# Shaping a nanobody against a Burkholderia response regulatory protein

Our target was a response regulatory domain-containing protein from Burkholderia sp. Leaf177.

Target sequence: MCYSLEIGLIVQLCRSCTAARLRTLIPVFEKMSKRLPHDDQTEFSVWNKKRSVQPGIQRKVLVAHTDRSIGESIVLMLGLRGNSSMYAPDLESLHLQLDFWDPAVVFIDTRLEDKTDYAFMLAMKSDPLHSARLWIAMSDIAKEESAETLRNMGFDGLCRRPCPVWKLYEILNEFYLPITRQHDPDQDK

Starting nanobody, numbered sequentially along the chain: QVQLQESGGGLVQPGGSLRLSCAASGRTSGVIGMSWFRQAPGKEREFVAVAIVKGGSTFYADSVQGRFTVSRDDAKNTVYLQMNSLKPEDTAVYYCAIAIRSSTGRPDYYWGQGTQVTVSA

The two are predicted to dock like this:
Amino acid sequence: MCYSLEIGLIVQLCRSCTAARLRTLIPVFEKMSKRLPHDDQTEFSVWNKKRSVQPGIQRKVLVAHTDRSIGESIVLMLGLRGNSSMYAPDLESLHLQLDFWDPAVVFIDTRLEDKTDYAFMLAMKSDPLHSARLWIAMSDIAKEESAETLRNMGFDGLCRRPCPVWKLYEILNEFYLPITRQHDPDQDK
Amino acid sequence: QVQLQESGGGLVQPGGSLRLSCAASGRTSGVIGMSWFRQAPGKEREFVAVAIVKGGSTFYADSVQGRFTVSRDDAKNTVYLQMNSLKPEDTAVYYCAIAIRSSTGRPDYYWGQGTQVTVSA
């Protein structure tokens, strides 16, 4: 049976294929699917392991991103997993949504910041209301976006762009897990 | 130096509709959001709806989603709240609020004096 591209062309090829041809196609398909939405090769780290304090609370997640298509796609995909998610195109919109919607988790594209000073994030860090949120940088690999710099500016973690949406799911699932279930030894193999 | 004038409140039967208006005047440069809040007697003021200027996004409280629509007229610096399928629990004083960009990065919020909406069963 053929995999991927279950359109008539692939089905026809599989019916005439030898096992060797199918084996050649399977690694290409796996490589392609591992590269979508964005490849895991990008560095990913969460150094402040914050937790939601209330089980069953609505999972409100804000995605601030310079590219509307990418930001709205992330929001859609997070919503398919039961998260209540919204898109912000800039820091002004982000601030209003923080005030009116009060999300617990913010994924923020570092291109929205002035990386010479990170003034927005420093303001968030200094305010106990906002510093209590989980702040994840969607960042580049440039030196002004090092893990040390982002940590010092008040971020709790990073995901290098392009950020795979399933990594964002992992961050959210860890944040919303009950504390007593977070460290299950049976999951460490 | 910003003045907000709400209008359009009144008495309406359950299931009815009202349209609120709020006109902003004075120093209105730098408005980034225009919003509605409400306060019922003995309750805290609560968020109802906001129209964000850049990008045109709107947000609603869960209790009014699908029934209320916020909109803006950019030329008049006016925000509207169309309220449909009104229920007695929508009875409140409705306040207009605008958010203006500030040098500290946090918006400055300015409030109107409110307009009464009463939905009598």

All the structures and binding effects here were predicted by computation, and none was measured.

## The CDR2 turn

Round one changed the binder's Ser57 to Thr, at a spot in CDR2 that had no steady contact with the target. Computed binding went up. Threonine found no lasting partner either, so the contacts did not explain the gain. This variant became our baseline, the design on which the next mutations were made.

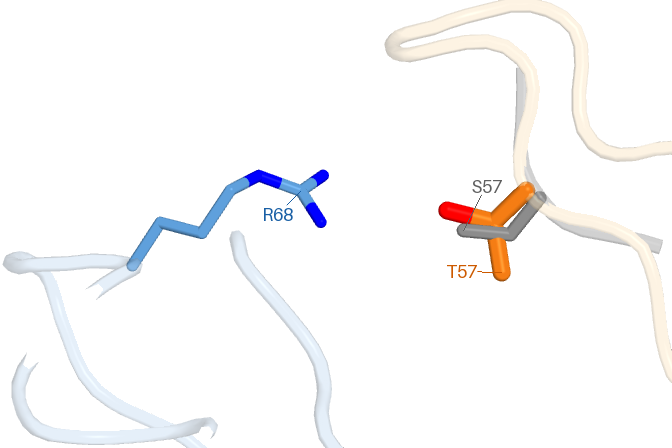
Ser57 to Thr near target Arg68, with the old side chain gray, the new one orange and the target's residues blue. Dashes in these pictures mark polar contacts in a single prediction; some don't hold up in repeat predictions, and the text doesn't count them.

Round two took Gly55 to Tyr in the same turn, where the glycine had no regular partner on the target. The variant was a poorer predicted binder, and the baseline stayed. The new ring rested against target Pro89, while binder Tyr109 lost touch with target Leu96. A bulky residue here may have shifted how the nanobody sat.

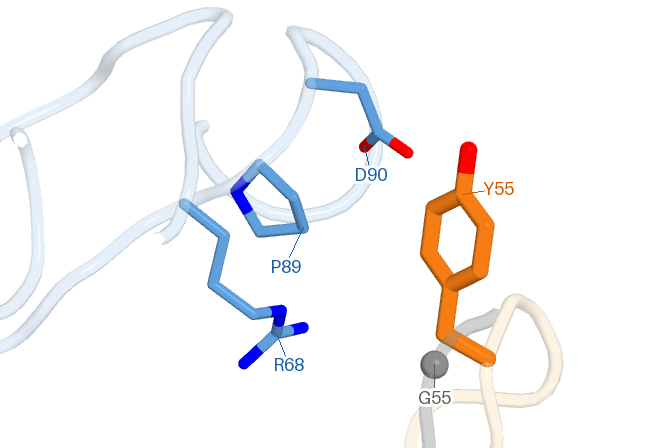
Gly55 to Tyr, with target Arg68, Pro89 and Asp90.

## Along the target helix and around Arg68

In round three the mutation was Tyr109 to Gly, in CDR3. The tyrosine lay against Leu96, Asp99 and Phe100 of a target helix and hydrogen-bonded to the aspartate. The modelled interaction got far weaker, and the binder could no longer be placed reliably. Glycine offered neither a ring nor a hydroxyl, which probably cost the loop an anchor. Tyr109 stayed.

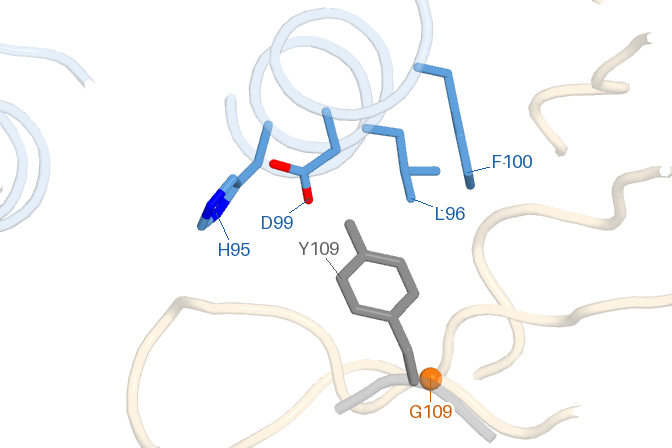
Tyr109 to Gly, with target His95, Leu96, Asp99 and Phe100.

Round four combined Val50 to Ile with Thr57 to Asn, both in CDR2. The valine touched target Phe100, and the threonine had no steady contact. The pair was predicted to boost binding greatly and became the baseline. Ile50 still met Phe100, and Asn57 hydrogen-bonded to target Arg68. Among other shifts, the binder's framework Phe47 reached target Met86 and Trp101. Fuller hydrophobic packing and the new polar link could both have helped, but their effects could not be separated.

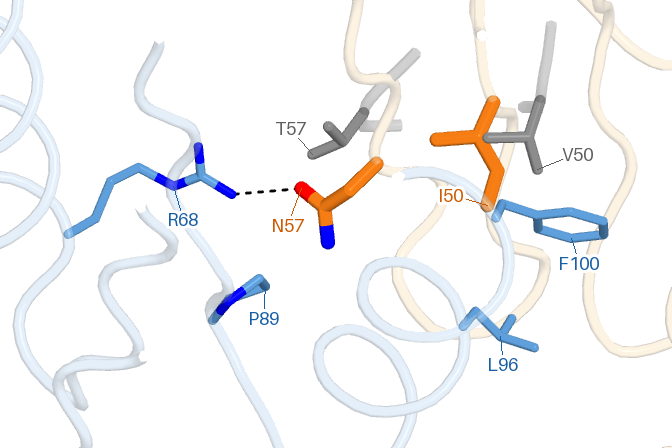
Val50 to Ile and Thr57 to Asn, with target Arg68, Pro89, Leu96 and Phe100.

Round five paired Ile52 to Trp, in CDR2, with Tyr109 to Lys. The isoleucine sat on target Ser93 and Leu96, while the tyrosine held target Asp99 and Phe100. Computed binding went down sharply, and both mutations were dropped. No trustworthy arrangement of the complex emerged. Tryptophan may have crowded the helix, lysine may have been a poor substitute for the ring, or both.

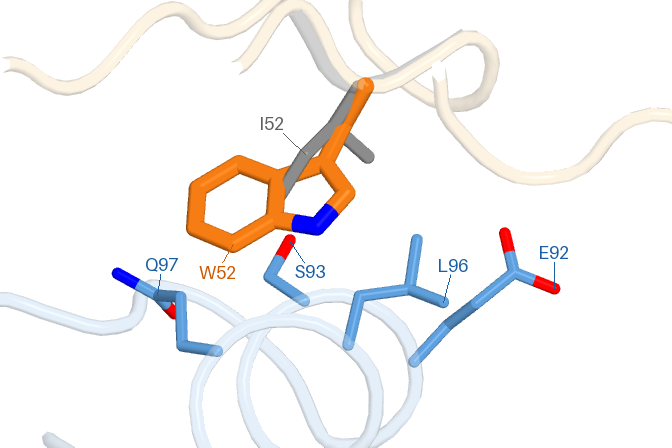
Ile52 to Trp, laid onto the earlier design's pose, with target Glu92, Ser93, Leu96 and Gln97.

Round six brought back Gly55 to Tyr, now alongside Ile50 and Asn57. The glycine still had no steady target contact. This time the mutation was predicted to impair binding severely, and it was set aside. Tyrosine lay against target Arg68 and Pro89, but binder Ser35 lost target Phe100, and binder Phe47 lost target Met86 and Trp101. Contact at the turn seemed to come at the expense of hydrophobic packing elsewhere.

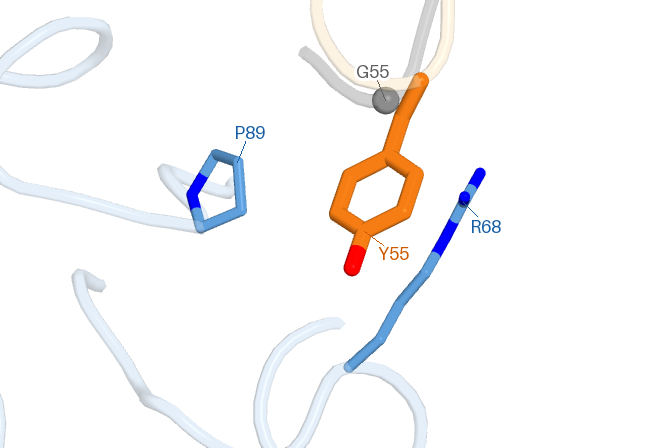
Gly55 to Tyr beside target Arg68 and Pro89, with the old binder laid onto the new pose.

Round seven changed Ala97 to Ser at the base of CDR3, where the alanine's methyl group touched target Phe100. The result was a much poorer predicted binder, so alanine remained. Serine only grazed that ring, binder Ala99 lost it too, and the hydrogen bond from binder Asn57 to target Arg68 disappeared. Why so much from one hydroxyl? Probably because burying a polar group beside a hydrophobic ring is costly.

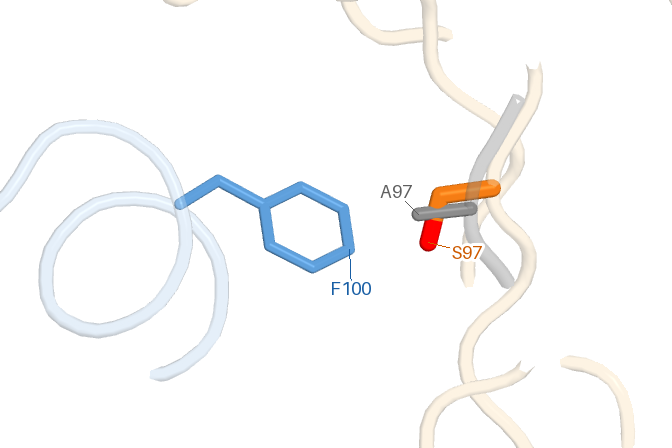
Ala97 to Ser, with target Phe100.

In round eight we had Tyr109 to Arg, replacing the residue that lay across target Asp99 and Phe100 and hydrogen-bonded to the former. The modelled interaction got much weaker, leaving the baseline unchanged. Arginine touched Phe100 and bonded to the backbone of Asp99, but formed no salt bridge. Binder Ala97 also came away from Phe100. A flexible, charged chain apparently could not supply the fit of a flat ring.

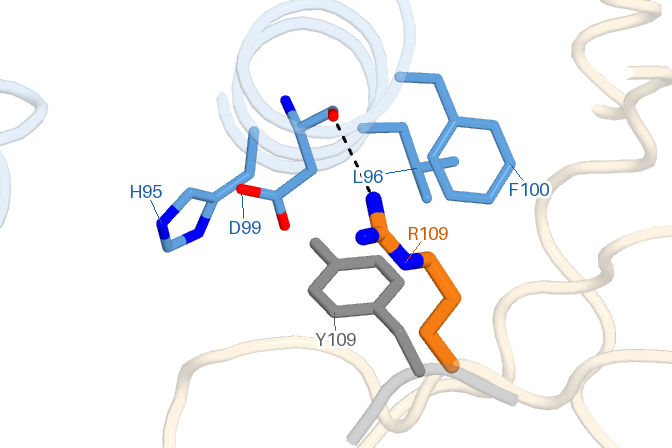
Tyr109 to Arg, with target His95, Leu96, Asp99 and Phe100.

Round nine took Ile52 to Met, at the position resting on target Ser93 and Leu96. Computed binding was essentially unchanged, and the baseline kept isoleucine. Methionine held both contacts and added target Glu92. Elsewhere, binder Ile50 gained target Gln97, while binder Ala97 and Ala99 lost target Phe100. The site seemed to accept a pliable hydrophobic chain, with gains and losses roughly cancelling.

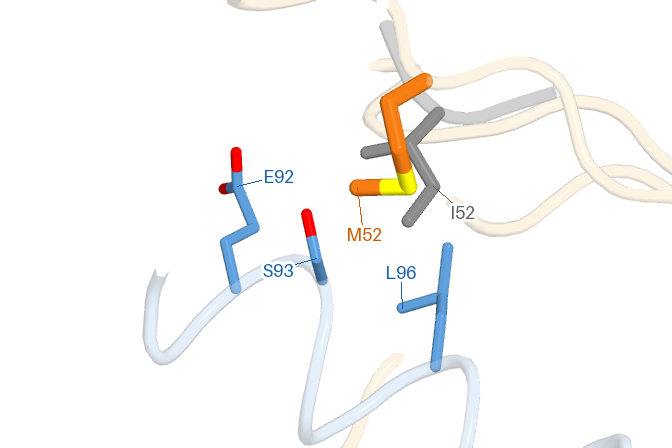
Ile52 to Met, with target Glu92, Ser93 and Leu96.

Round ten joined Ile50 to Val with Ile100 to Arg. Binder Ile50 touched target Phe100, whereas binder Ile100, in CDR3, had no lasting target contact. Together they were predicted to diminish binding greatly, and neither was kept. Valine still reached Phe100 and arginine found no partner, though binder Ala97 lost that ring. The smaller side chain may have loosened the packing, or the arginine may have disturbed CDR3.

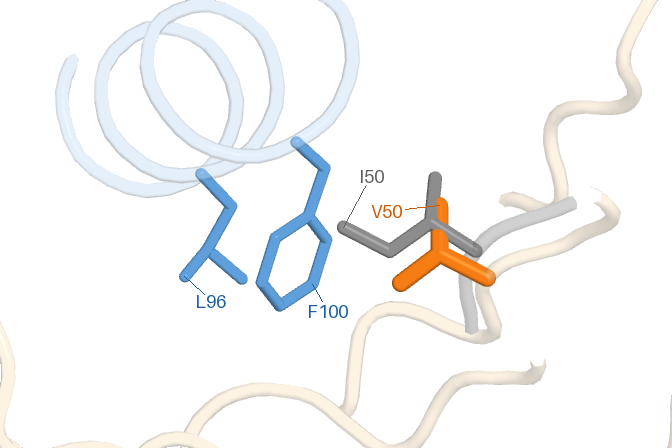
Ile50 to Val, with target Leu96 and Phe100.

## The target strand around Met86

Round eleven made two CDR2 mutations, Asn57 to Asp and Phe59 to Trp. The asparagine hydrogen-bonded to target Arg68, and the phenylalanine lay against target Met86, Tyr87 and Gln97. The modelled interaction got weaker, so the baseline stood. Asp57 formed a salt bridge with Arg68, and Trp59 touched target Met86, Leu96 and Gln97, but binder Phe47 lost target Met86 and Trp101. The larger ring may have displaced its neighbour, although either mutation could have been responsible.

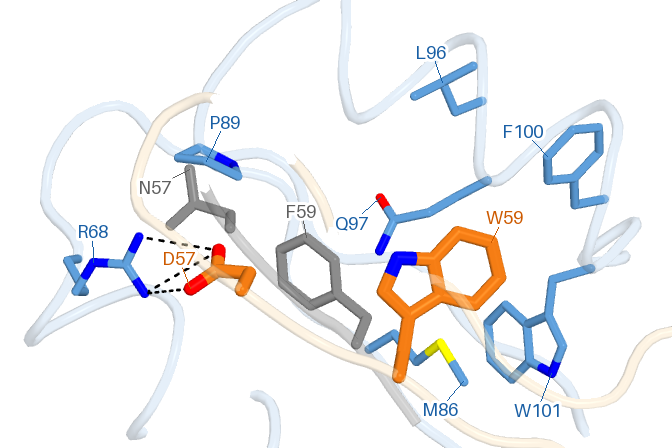
Asn57 to Asp and Phe59 to Trp, with target residues including Arg68, Met86, Leu96, Gln97 and Trp101.

Round twelve changed Phe59 to Lys, again replacing the ring on target Met86, Tyr87 and Gln97. This was a better predicted binder, and it became the baseline. Lysine ran along target Ser84, Met86 and Trp101 and hydrogen-bonded to the backbone of target Ser85. Binder Ile50 picked up Met86 and Gln97, though binder Phe47 gave up some packing. Lysine plausibly suited this strand because its carbon chain could cover hydrophobic surface while its amine reached the backbone.

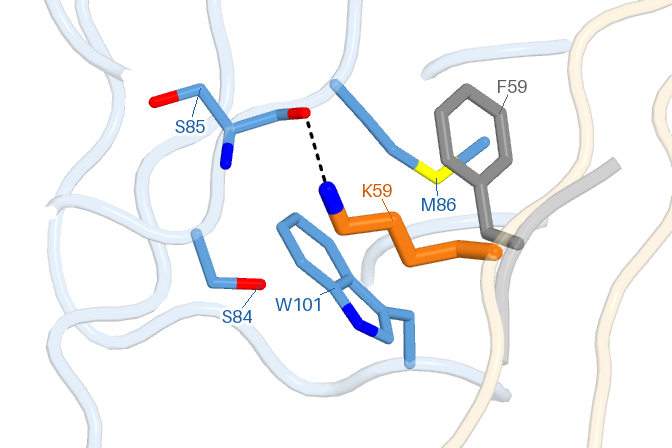
Phe59 to Lys beside target Ser84, Ser85, Met86 and Trp101, with the old binder laid onto the new pose.

## The helix face around His95 and Leu96

Round thirteen combined Ile52 to Gln with Pro107 to Trp. The isoleucine now touched target Leu96 and Gln97, and the CDR3 proline sat on target His95 and Leu96. Computed binding went down steeply, and the pair was discarded. Gln52 hydrogen-bonded to target Ser93, and Trp107 spread over target Glu92, His95 and Leu96, but binder Lys59 lost target Trp101. Added polarity beside Leu96, or the loss of proline's rigidity, may have outweighed the new contacts.

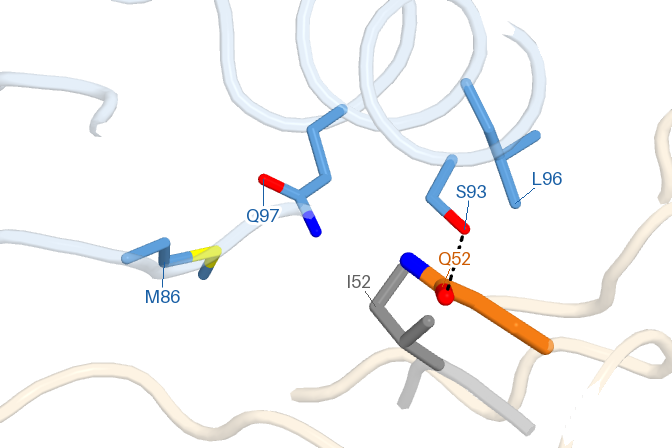
Ile52 to Gln, with target Met86, Ser93, Leu96 and Gln97.

In round fourteen, Gly55 to Ala came with Tyr109 to Val. By now the glycine's backbone hydrogen-bonded to target Arg68, and the tyrosine still held target Asp99 and Phe100. The combination was predicted to impair binding and was not carried forward. Ala55 kept the backbone bond and added target Tyr87 and Pro89. Val109 touched Phe100 but lost Asp99. That missing interaction was a likely cost, though the alanine's share remained unknown.

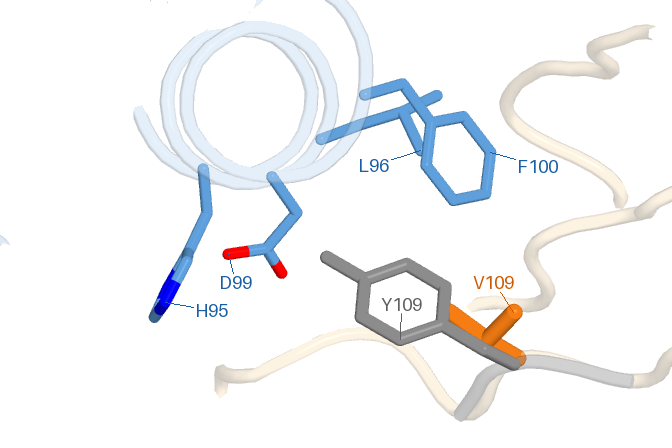
Tyr109 to Val, with target His95, Leu96, Asp99 and Phe100.

Round fifteen took Gly105 to Ala in CDR3, where the glycine only brushed target His95. The modelled interaction got far weaker, and glycine was retained. Alanine made a backbone hydrogen bond to His95, and binder Ile50 gained target Leu96, so the contacts did not account for the drop. Perhaps the loop relied on backbone angles that glycine adopts more easily.

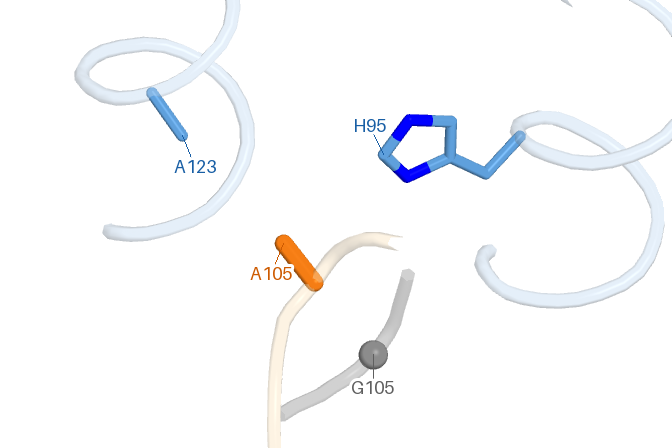
Gly105 to Ala, with target His95 and Ala123.

Round sixteen moved to CDR1 with Ile32 to His. The isoleucine leaned on target Glu92 and Leu96. Histidine gave a much poorer predicted binder and was not adopted. It touched the same residues, leaving no obvious explanation in the contacts. A flat, polar ring may simply have matched Leu96 less well than a branched hydrocarbon did.

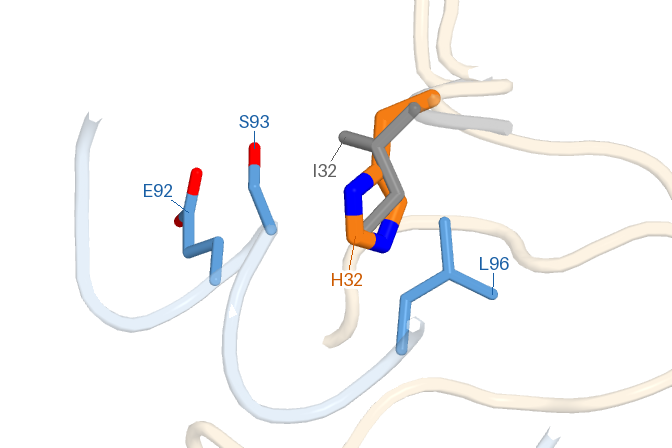
Ile32 to His, with target Glu92, Ser93 and Leu96.

Round seventeen changed Tyr109 to Asp, at the position covering target Phe100 and hydrogen-bonding to target Asp99. The mutation was predicted to diminish binding greatly, and the baseline held. The complex had no dependable modelled structure. Removing the ring while bringing a negative charge near Asp99 was probably unfavorable on both counts.

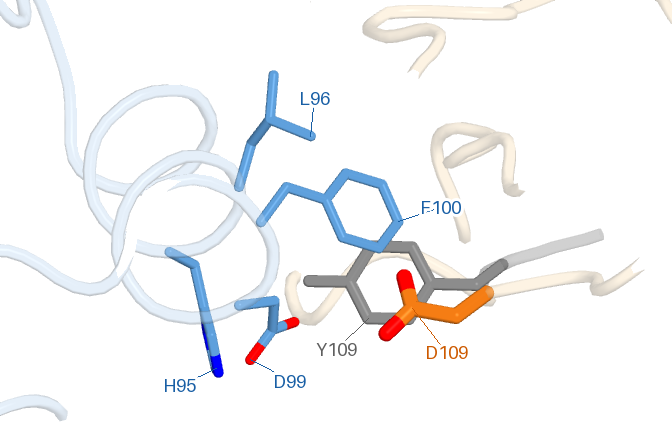
Tyr109 to Asp, with target His95, Leu96, Asp99 and Phe100.

## The whole interface

The best design came from round twelve and carried Val50 to Ile, Ser57 to Asn (by way of threonine) and Phe59 to Lys. It was a far better predicted binder than the starting nanobody, with a confidently modelled interface.

Final sequence: QVQLQESGGGLVQPGGSLRLSCAASGRTSGVIGMSWFRQAPGKEREFVAIAIVKGGNTKYADSVQGRFTVSRDDAKNTVYLQMNSLKPEDTAVYYCAIAIRSSTGRPDYYWGQGTQVTVSA

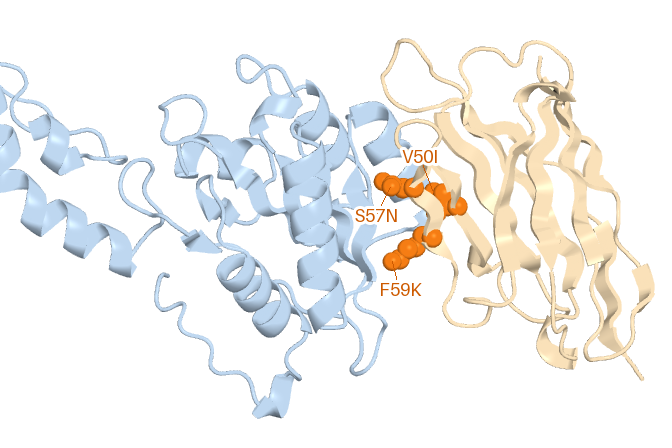
The final complex, with the target pale blue, the binder pale orange and side chains that differ from the start as orange spheres.

So what did this target want? The predictions favored hydrophobic cover over its helix. Around target Phe100, that meant binder Phe37, Trp111, a small nonpolar Ala97, and Tyr109, which also hydrogen-bonded to target Asp99. Around target Leu96, it meant binder Ile32, Ala99, Pro107, and isoleucine or methionine at 52. Binder Lys54, Arg101 and Arg106 made salt bridges to target Asp90, Glu92 and Asp99, respectively, though no round tested them.

Toward the target's strand, the predictions favored binder Ile50 together with Asn57, which ended up bonded to the backbone of target Tyr87. They also preferred lysine to phenylalanine at binder position 59, where it combined packing with a backbone hydrogen bond.

On the binder, they argued against replacing Tyr109, putting a bulky ring at 55, enlarging Gly105, or adding polarity at 32 or 97. Several poorer predicted binders gained contacts, so an extra contact alone was not enough. The predictions favored adding polar links while keeping the hydrophobic cover on target Leu96 and Phe100.